# Designing a minibinder for a willow TF-B3 domain-containing protein

How can a small helical protein grip a surface rich in arginine and histidine? Their side chains offer charges, hydrogen-bonding groups and flat faces, but covering them displaces water, which a binder must compensate for. Here that surface belongs to a TF-B3 domain-containing protein from Salix, and the binder has 67 residues. All structures and all gains, losses and ties below are computed, not measured.

Target sequence: MEVFNKELKPTDIHHRFSVPSRSLQYIDFAGEFSVDLRVQDSSGELRLIRCRKRHGDYAKPELSKGWRKYVADYELRVGDRVVLLAEEDRRLGSQYRIEAMRTINLFGHEVWGGLPRAN

Starting binder: MTEEEKEEEKEELIESVKRVMREDVEEYYALMEKYKDNPEKRRDIDRFYREEMENHLEVLAEIRALN

This is the structural model for those sequences.
């Protein structure tokens, strides 16, 4: 299940990741204003990445704690794309899988290619 | 990228972070009022927003050091 698929902007790289509001339907905050998501990256590493929402009807969800380390480990940059996928069983192991992609030129065609861990 | 373009990008990032910091302060006070009769929840909120503010300040320092 795709939770979000977003192209990174400068603030996503340098500050914190702005989560699309439609993604809230796939994230259980259990009545709190933040939750630490159990996320497996493409290298198989299990990570805790905090998702935070604002009080009231305008939640403006964001990834905060743990996000910048992911950016550094994969050397993400503006224009890269990040996809968060929900796993089948939320009670065990990782609840989500995260993937990063970058455009490459393949015989004159621009296509998205998966990014390997850089660090 | 020209030096002028680099400085404009840096200033935009700084302003974006400052905007979030102001929003966090507003949210902090709203939550502290909402939970004024709940000391345990108030301690949790205070710790959370202190950690967020420390992160914002750290980010600002990193942005200001960009070349």
């Amino acid at each position: 299940m795709e939770v979000f698929n977003k192209e990174l902007k400068p603030t996503d790289i340098h500050h914190r990741f702005s989560v699309p509001s439609r993604s809230l339907q796939y994230i259980d905050f259990a009545g709190e204003f933040s939750v630490d998501l159990r996320v497996q990256d493409s290298s198989g590493e299990l990570r805790l990445i905090r998702c935070r929402k604002r009080h009231g009807d305008y939640a403006k969800p964001e990834l905060s704690k743990g996000w910048r380390k992911y950016v550094a480990d994969y050397e993400l940059r503006v224009g890269d794309r990040v996809v968060l996928l929900a796993e089948e069983d939320r009670r065990l192991g990782s609840q989500y899988r995260i993937e990063a992609m970058r455009t490459i030129n393949l015989f004159g065609h621009e296509v998205w290619g998966g990014l390997p861990r850089a660090n | 990228m020209t030096e002028e373009e680099k400085e404009e990008e840096k200033e935009e990032l700084i302003e974006s972070v400052k905007r979030v910091m102001r929003e966090d302060v507003e949210e902090y006070y709203a939550l502290m009022e909402k939970y004024k009769d709940n000391p345990e929840k108030r301690r949790d909120i205070d710790r959370f927003y202190r950690e967020e503010m420390e992160n914002h300040l750290e980010v600002l320092a990193e942005i200001r050091a960009l070349n």

Each candidate is built on, and compared with, the current lead, which is initially the starting binder. Edits always refer to binder residues.

## Asp24Trp/Glu62Tyr

Suppose someone swaps in Asp24Trp/Glu62Tyr. Is that a predicted upgrade for binding?

Result: No, a large downgrade. In the current lead, Asp24 on helix 1 forms salt bridges with target Arg52 and Arg54, while Glu62 on helix 2 pairs with target Arg68. Neutral rings cannot replace that charge pairing, which may explain why the candidate has no reliable pose.

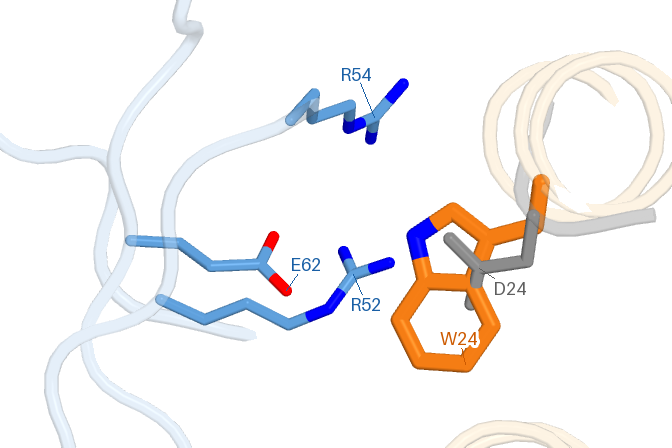
Asp24Trp near target Arg52, Arg54 and Glu62, with the old side chain gray, the new one orange and target residues blue. Dashes in these pictures mark polar contacts in a single prediction; the description keeps to bonds found in a majority of the models.

## Glu27Phe/Phe48Tyr/His56Tyr

Describe the change in predicted affinity from Glu27Phe/Phe48Tyr/His56Tyr.

Result: It falls steeply. Originally, Glu27 on helix 1 pairs with target Arg52 and Arg54. On helix 2, Phe48 rests against target Phe33, Ser34, Arg50 and Arg52, and His56 hydrogen-bonds to target His15. The candidate's placement is uncertain, so no single edit can be blamed.

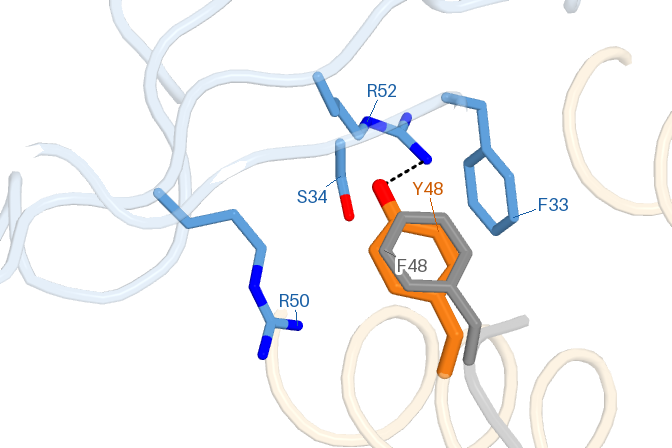
Phe48Tyr beside target Phe33, Ser34, Arg50 and Arg52.

## Leu13Glu/Asp24Glu

Is Leu13Glu/Asp24Glu predicted to strengthen or weaken binding?

Result: To weaken it greatly, leaving no dependable pose. Leu13 on helix 1 normally covers target Pro10, Thr11 and His14, where a charge may be costly to bury. Asp24Glu keeps its charge but lengthens its reach, possibly misaligning the salt bridges.

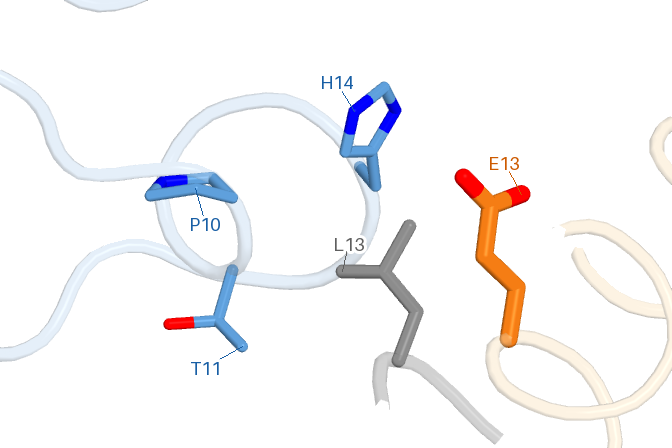
Leu13Glu beside target Pro10, Thr11 and His14.

## Val20Phe/Lys41Met/Glu62Ala

Would Val20Phe/Lys41Met/Glu62Ala be a predicted upgrade?

Result: No, a major downgrade, with the binder's position unresolved. Val20 on helix 1 lies against target His15, and phenylalanine demands more room. The helix 2 edits remove the charges that pair Lys41 with target Glu32 and binder Glu62 with target Arg68. Any of these could contribute.

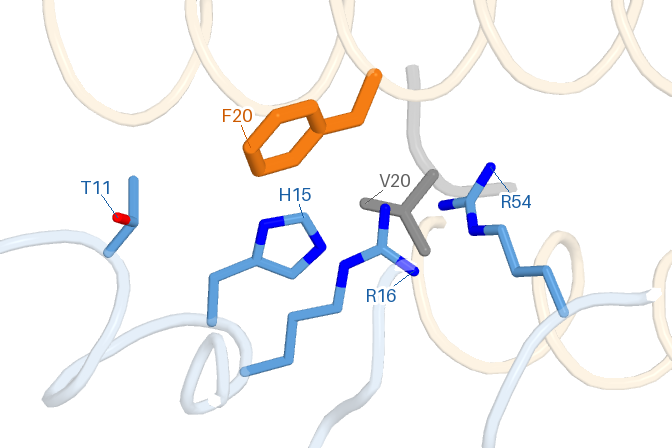
Val20Phe among target Thr11, His15, Arg16 and Arg54.

## Glu9Ile/Leu13Trp/Lys34Phe

What happens to predicted affinity with Glu9Ile/Leu13Trp/Lys34Phe?

Result: It drops sharply, and no trustworthy pose emerges. On helix 1, Glu9 only grazes target Pro10, and Lys34 only grazes target His55. Making these peripheral positions hydrophobic may offer little, while tryptophan may fit poorly where Leu13 sits.

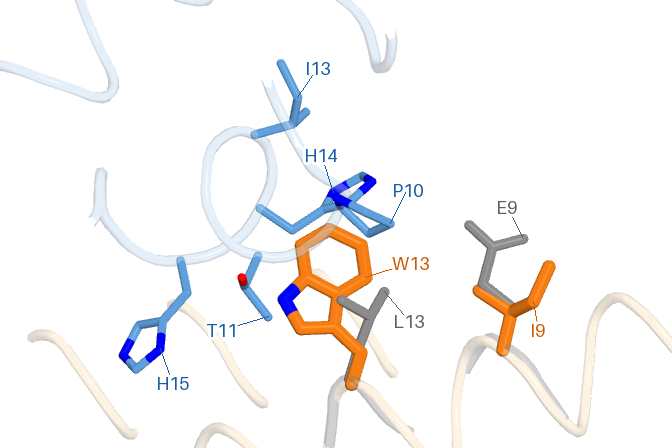
Leu13Trp/Glu9Ile, overlaid on the earlier design's pose, near target Pro10, Thr11, Ile13, His14 and His15.

## Asp24His/Val59Ile

Is Asp24His/Val59Ile expected to strengthen or weaken binding?

Result: To weaken it severely. Histidine lacks the negative charge that Asp24 presents to the target arginines. Val59 on helix 2 touches target His15 and Arg68, where isoleucine could be cramped. Without a credible pose, both explanations remain tentative.

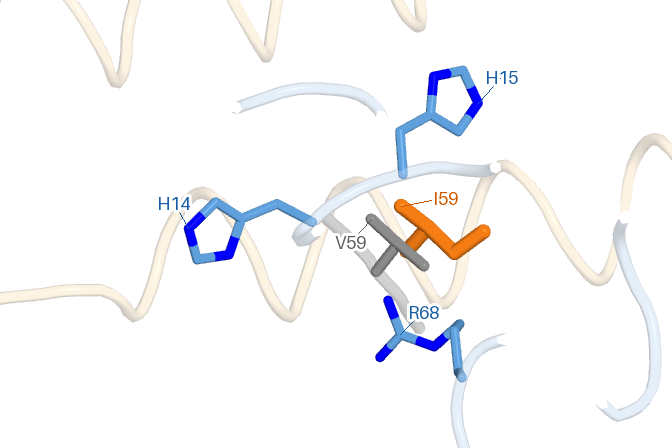
Val59Ile beside target His14, His15 and Arg68.

## Leu13Met/Glu27Ser

Suppose the binder takes Leu13Met/Glu27Ser. Is an upgrade predicted?

Result: No, a downgrade, again without a settled pose. Methionine trades the branched shape of Leu13 for flexibility. Serine is probably too short to reach target Arg54 and the His55 backbone as Glu27 does, and offers little surface in exchange.

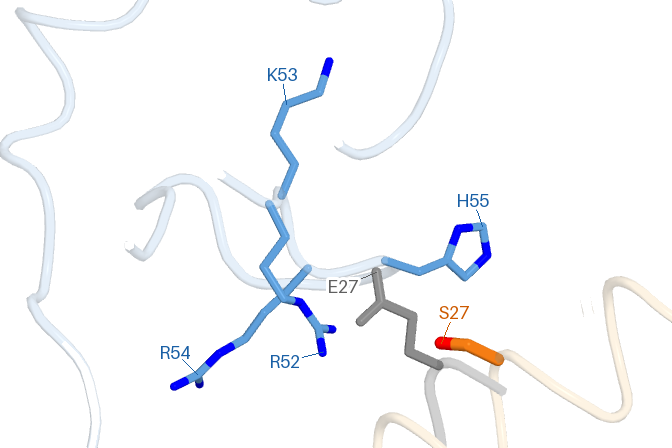
Glu27Ser near target Arg52, Lys53, Arg54 and His55.

## Val20Trp/Glu27Gln/Leu31His

Describe how predicted affinity responds to Val20Trp/Glu27Gln/Leu31His.

Result: It falls. These helix 1 edits put a bulky ring near target His15, neutralize binder position 27, and replace the leucine resting on target His55 with a polar ring. The pose is too uncertain to show which matters.

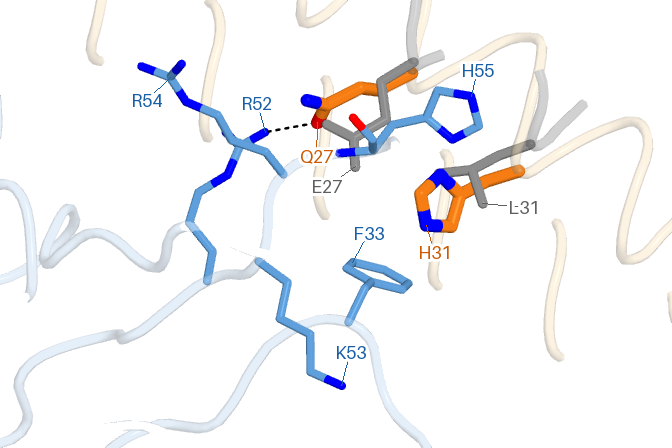
Glu27Gln/Leu31His near target Phe33, Arg52, Lys53, Arg54 and His55.

## Val20Thr/Tyr49Gln/Val59Gln

Is Val20Thr/Tyr49Gln/Val59Gln predicted to tighten or loosen binding?

Result: To loosen it, with no convincing pose. Both valines contact target His15, and their polar replacements may not find hydrogen-bond partners. Tyr49 on helix 2 merely brushes target Arg52, so its original contact explains little.

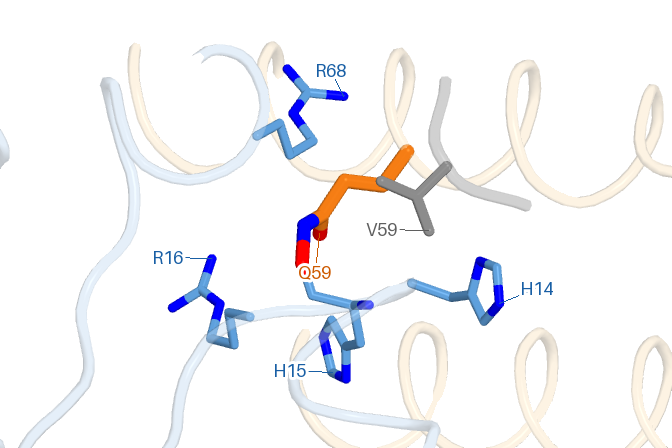
Val59Gln near target His14, His15, Arg16 and Arg68.

## Glu27Trp

Would swapping in Glu27Trp be a predicted upgrade?

Result: Yes, a large one. Binder position 27 gives up its salt bridges to target Arg52 and Arg54 and its hydrogen bond to the target His55 backbone. Instead, tryptophan lies against target Phe33 and His55, whose rings plausibly suit its broad face. Elsewhere, binder Glu52 settles against target Arg52 and hydrogen-bonds to target Ser64, while binder His56 packs against target His15. This candidate becomes the current lead.

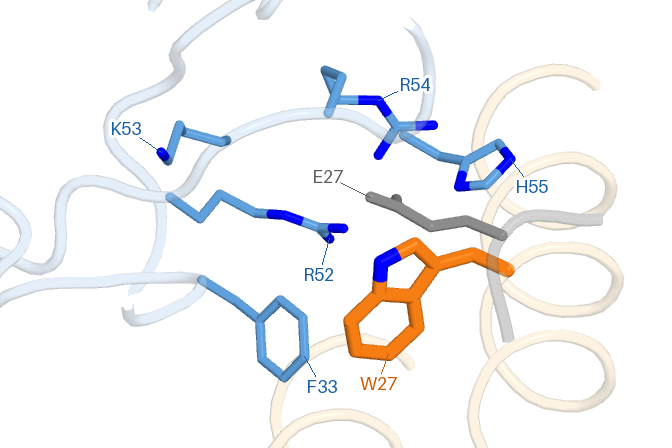
Glu27Trp among target Phe33, Arg52, Lys53, Arg54 and His55.

## Ser16His/Val20His/His56Asp

Describe the change in predicted affinity from Ser16His/Val20His/His56Asp.

Result: It rises. On helix 1, Ser16 scarcely reaches target Thr11, whereas binder His16 contacts Thr11 and His15 and hydrogen-bonds to the latter. Binder His20 keeps valine's contact with target His15, reaches target Arg16, and hydrogen-bonds to target Arg54 and Glu62. Binder Asp56 retains its hold on target His15 and adds a salt bridge to target Arg16.

Together, these polar matches seem to outweigh binder Glu52 losing its packing on target Arg52 and nearing the like-charged target Glu62. All three edits enter the current lead.

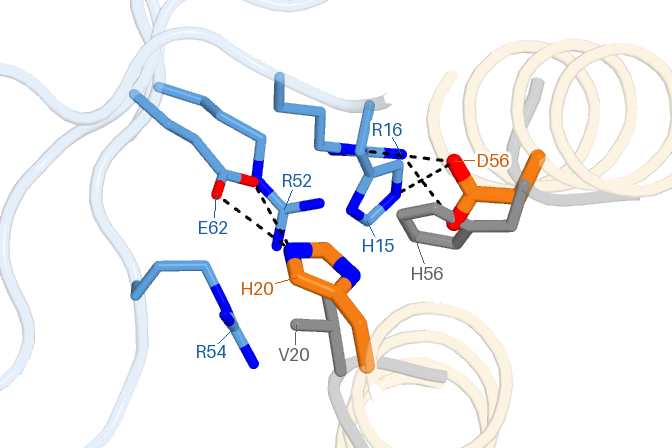
Val20His/His56Asp among target His15, Arg16, Arg52, Arg54 and Glu62.

## Glu23Leu/Glu51Ile

Is Glu23Leu/Glu51Ile predicted to strengthen or weaken binding?

Result: To weaken it greatly. Glu23 on helix 1 pairs with target Arg54, but leucine finds no stable contact. Glu51 on helix 2 pairs with target Arg50 and Lys65, but isoleucine only skims Arg50. Binder His20 also loses target Arg16 and Arg54. Charge pairing is apparently surrendered without useful packing in return.

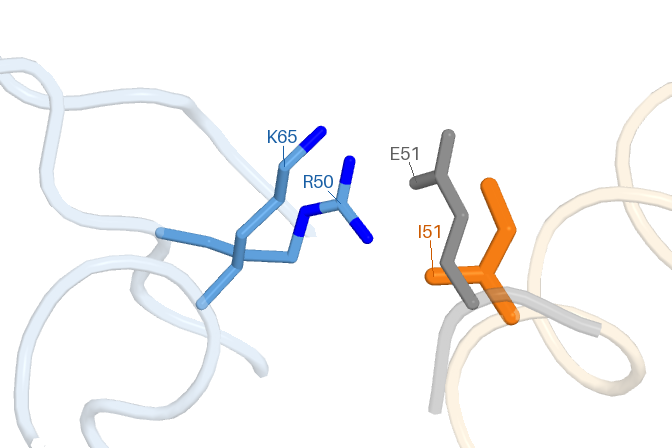
Glu51Ile near target Arg50 and Lys65.

## Asp56Phe/Ile63Val

Suppose someone introduces Asp56Phe/Ile63Val. Is that a predicted upgrade?

Result: No, a steep downgrade. Binder Phe56 lies against target His15 and Arg16 but lacks aspartate's hydrogen bond and salt bridge, a likely cost. Binder His20 also loses its hydrogen bond to target Glu62. Position 63 on helix 2 is only marginally in contact with target His14 either way.

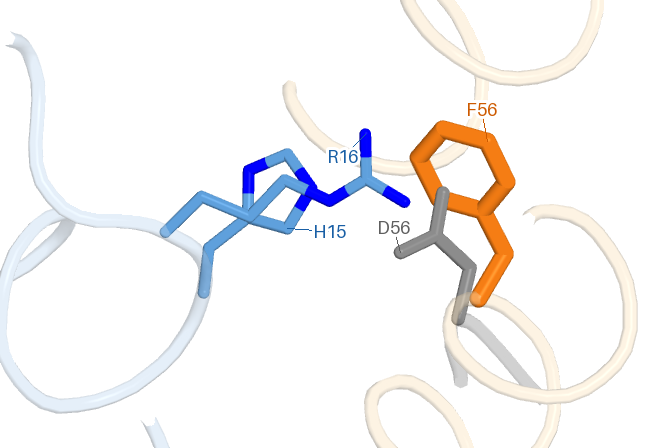
Asp56Phe beside target His15 and Arg16.

## Lys41Arg/Val59Ala

How does predicted affinity change with Lys41Arg/Val59Ala?

Result: It rises. Binder Arg41 preserves the salt bridge to target Glu32, while Ala59 keeps touching target His15 but releases target Arg68. Binder Asn55 gains a backbone hydrogen bond with that arginine, and binder Glu52 packs on target Arg52 again. Alanine may let helix 2 seat better, though neither edit is tested alone. Both join the current lead.

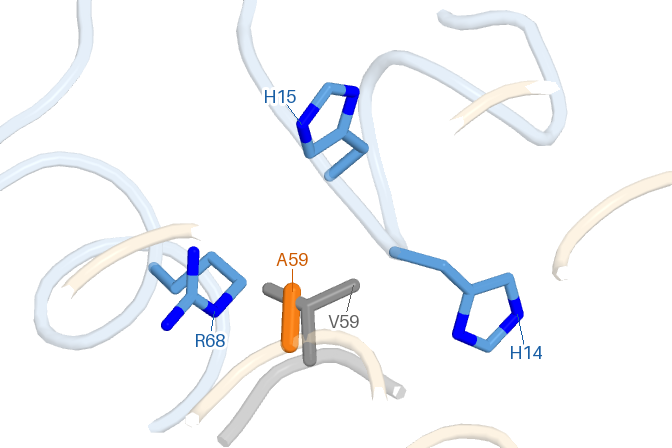
Val59Ala beside target His14, His15 and Arg68.

## Leu13Phe/Glu23Lys/Asp56Glu

Is Leu13Phe/Glu23Lys/Asp56Glu expected to strengthen or weaken binding?

Result: To weaken it substantially. Binder Phe13 and Glu56 keep their predecessors' partners, but Lys23 loses the salt bridge to target Arg54 and probably repels it. Binder His20 also loses packing against that arginine, and Ala59 against target His15. The charge reversal is a plausible cause, although the larger side chains could contribute.

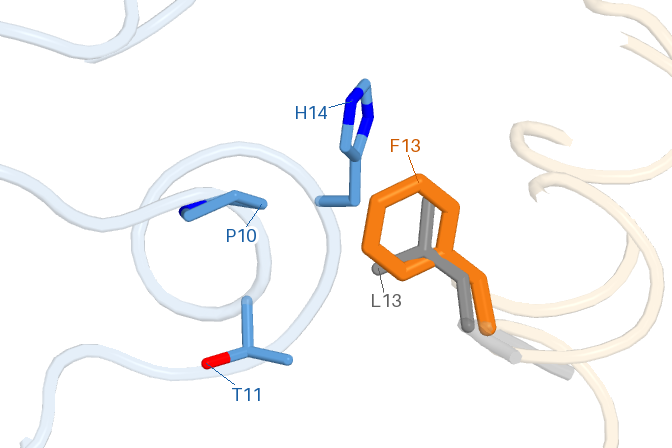
Leu13Phe beside target Pro10, Thr11 and His14.

## Trp27Glu/Asn55Asp

Would Trp27Glu/Asn55Asp be a predicted upgrade?

Result: No, more of a wash, so the current lead stays. Binder Glu27 recovers its original interactions at the expense of tryptophan's ring contacts. On helix 2, Asn55 hydrogen-bonds to target Arg68, whereas aspartate forms salt bridges with target Arg16 and Arg68. That gain may offset losing tryptophan, but Asn55Asp is never tested separately.

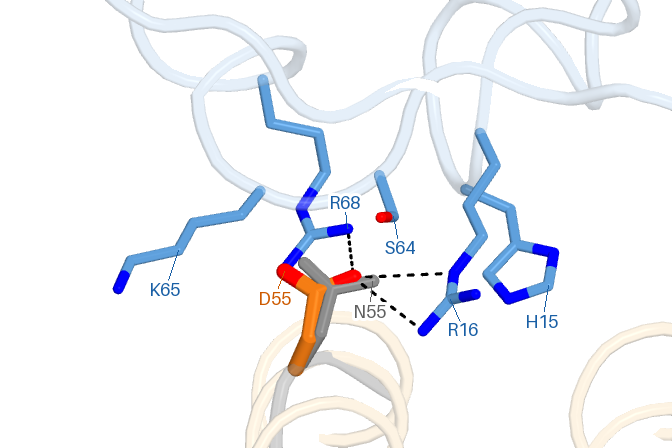
Asn55Asp near target His15, Arg16, Ser64, Lys65 and Arg68.

## Glu52Asp

Describe the change in predicted affinity from Glu52Asp.

Result: It falls sharply. This helix 2 position keeps its salt bridges to target Arg16, Arg50 and Arg52, and no longer crowds target Glu62. However, it loses packing on target Arg52, the hydrogen bond to target Ser64 and the backbone hydrogen bond with target Arg16. Glutamate's extra methylene seems to supply reach that charge alone cannot replace.

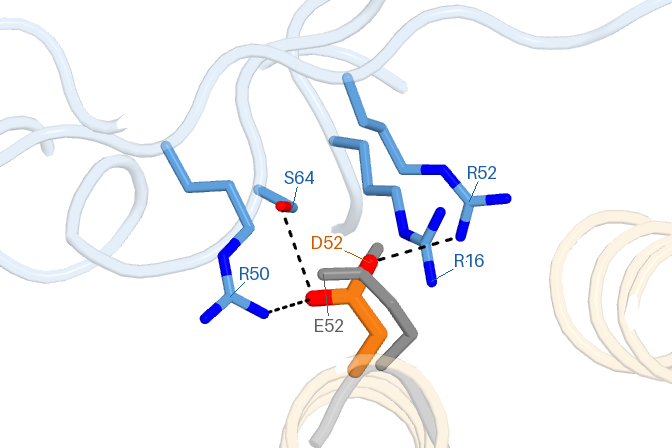
Glu52Asp among target Arg16, Arg50, Arg52 and Ser64.

## What this target wants from a binder

The best design carries Ser16His/Val20His/Glu27Trp/Lys41Arg/His56Asp/Val59Ala. It has a confidently modelled interface and is predicted to bind far better than the starting binder.

Final binder: MTEEEKEEEKEELIEHVKRHMREDVEWYYALMEKYKDNPERRRDIDRFYREEMENDLEALAEIRALN

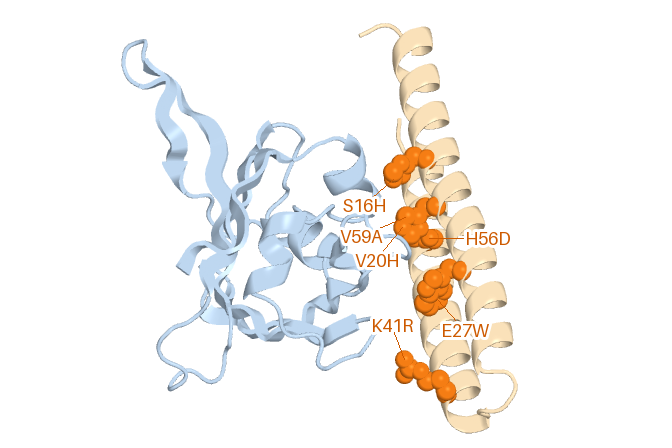
The final complex, with the target pale blue, the binder pale orange and side chains that differ from the start shown as orange spheres.

The predictions favor acidic side chains facing the target's arginines: binder Glu23, Asp24, Glu51, Glu52, Asp56, Glu58 and Glu62. Binder Arg41 supplies the opposite charge for target Glu32. Packing comes from binder Leu13 on the target helix around Thr11, Phe48 on the target strands, and Trp27 against target Phe33 and His55. Around target His15, the favored binder combines histidines at 16 and 20, which both pack and hydrogen-bond, with a small alanine at 59.

The predictions discourage shortening binder Glu52, reversing the charge at 23, or trading acids for hydrophobic groups that find nothing to rest on. Every candidate altering binder Leu13 or Asp24 also fares worse, though always with other edits present. Only Glu27Trp and Glu52Asp are tested alone, so the other preferences are less certain.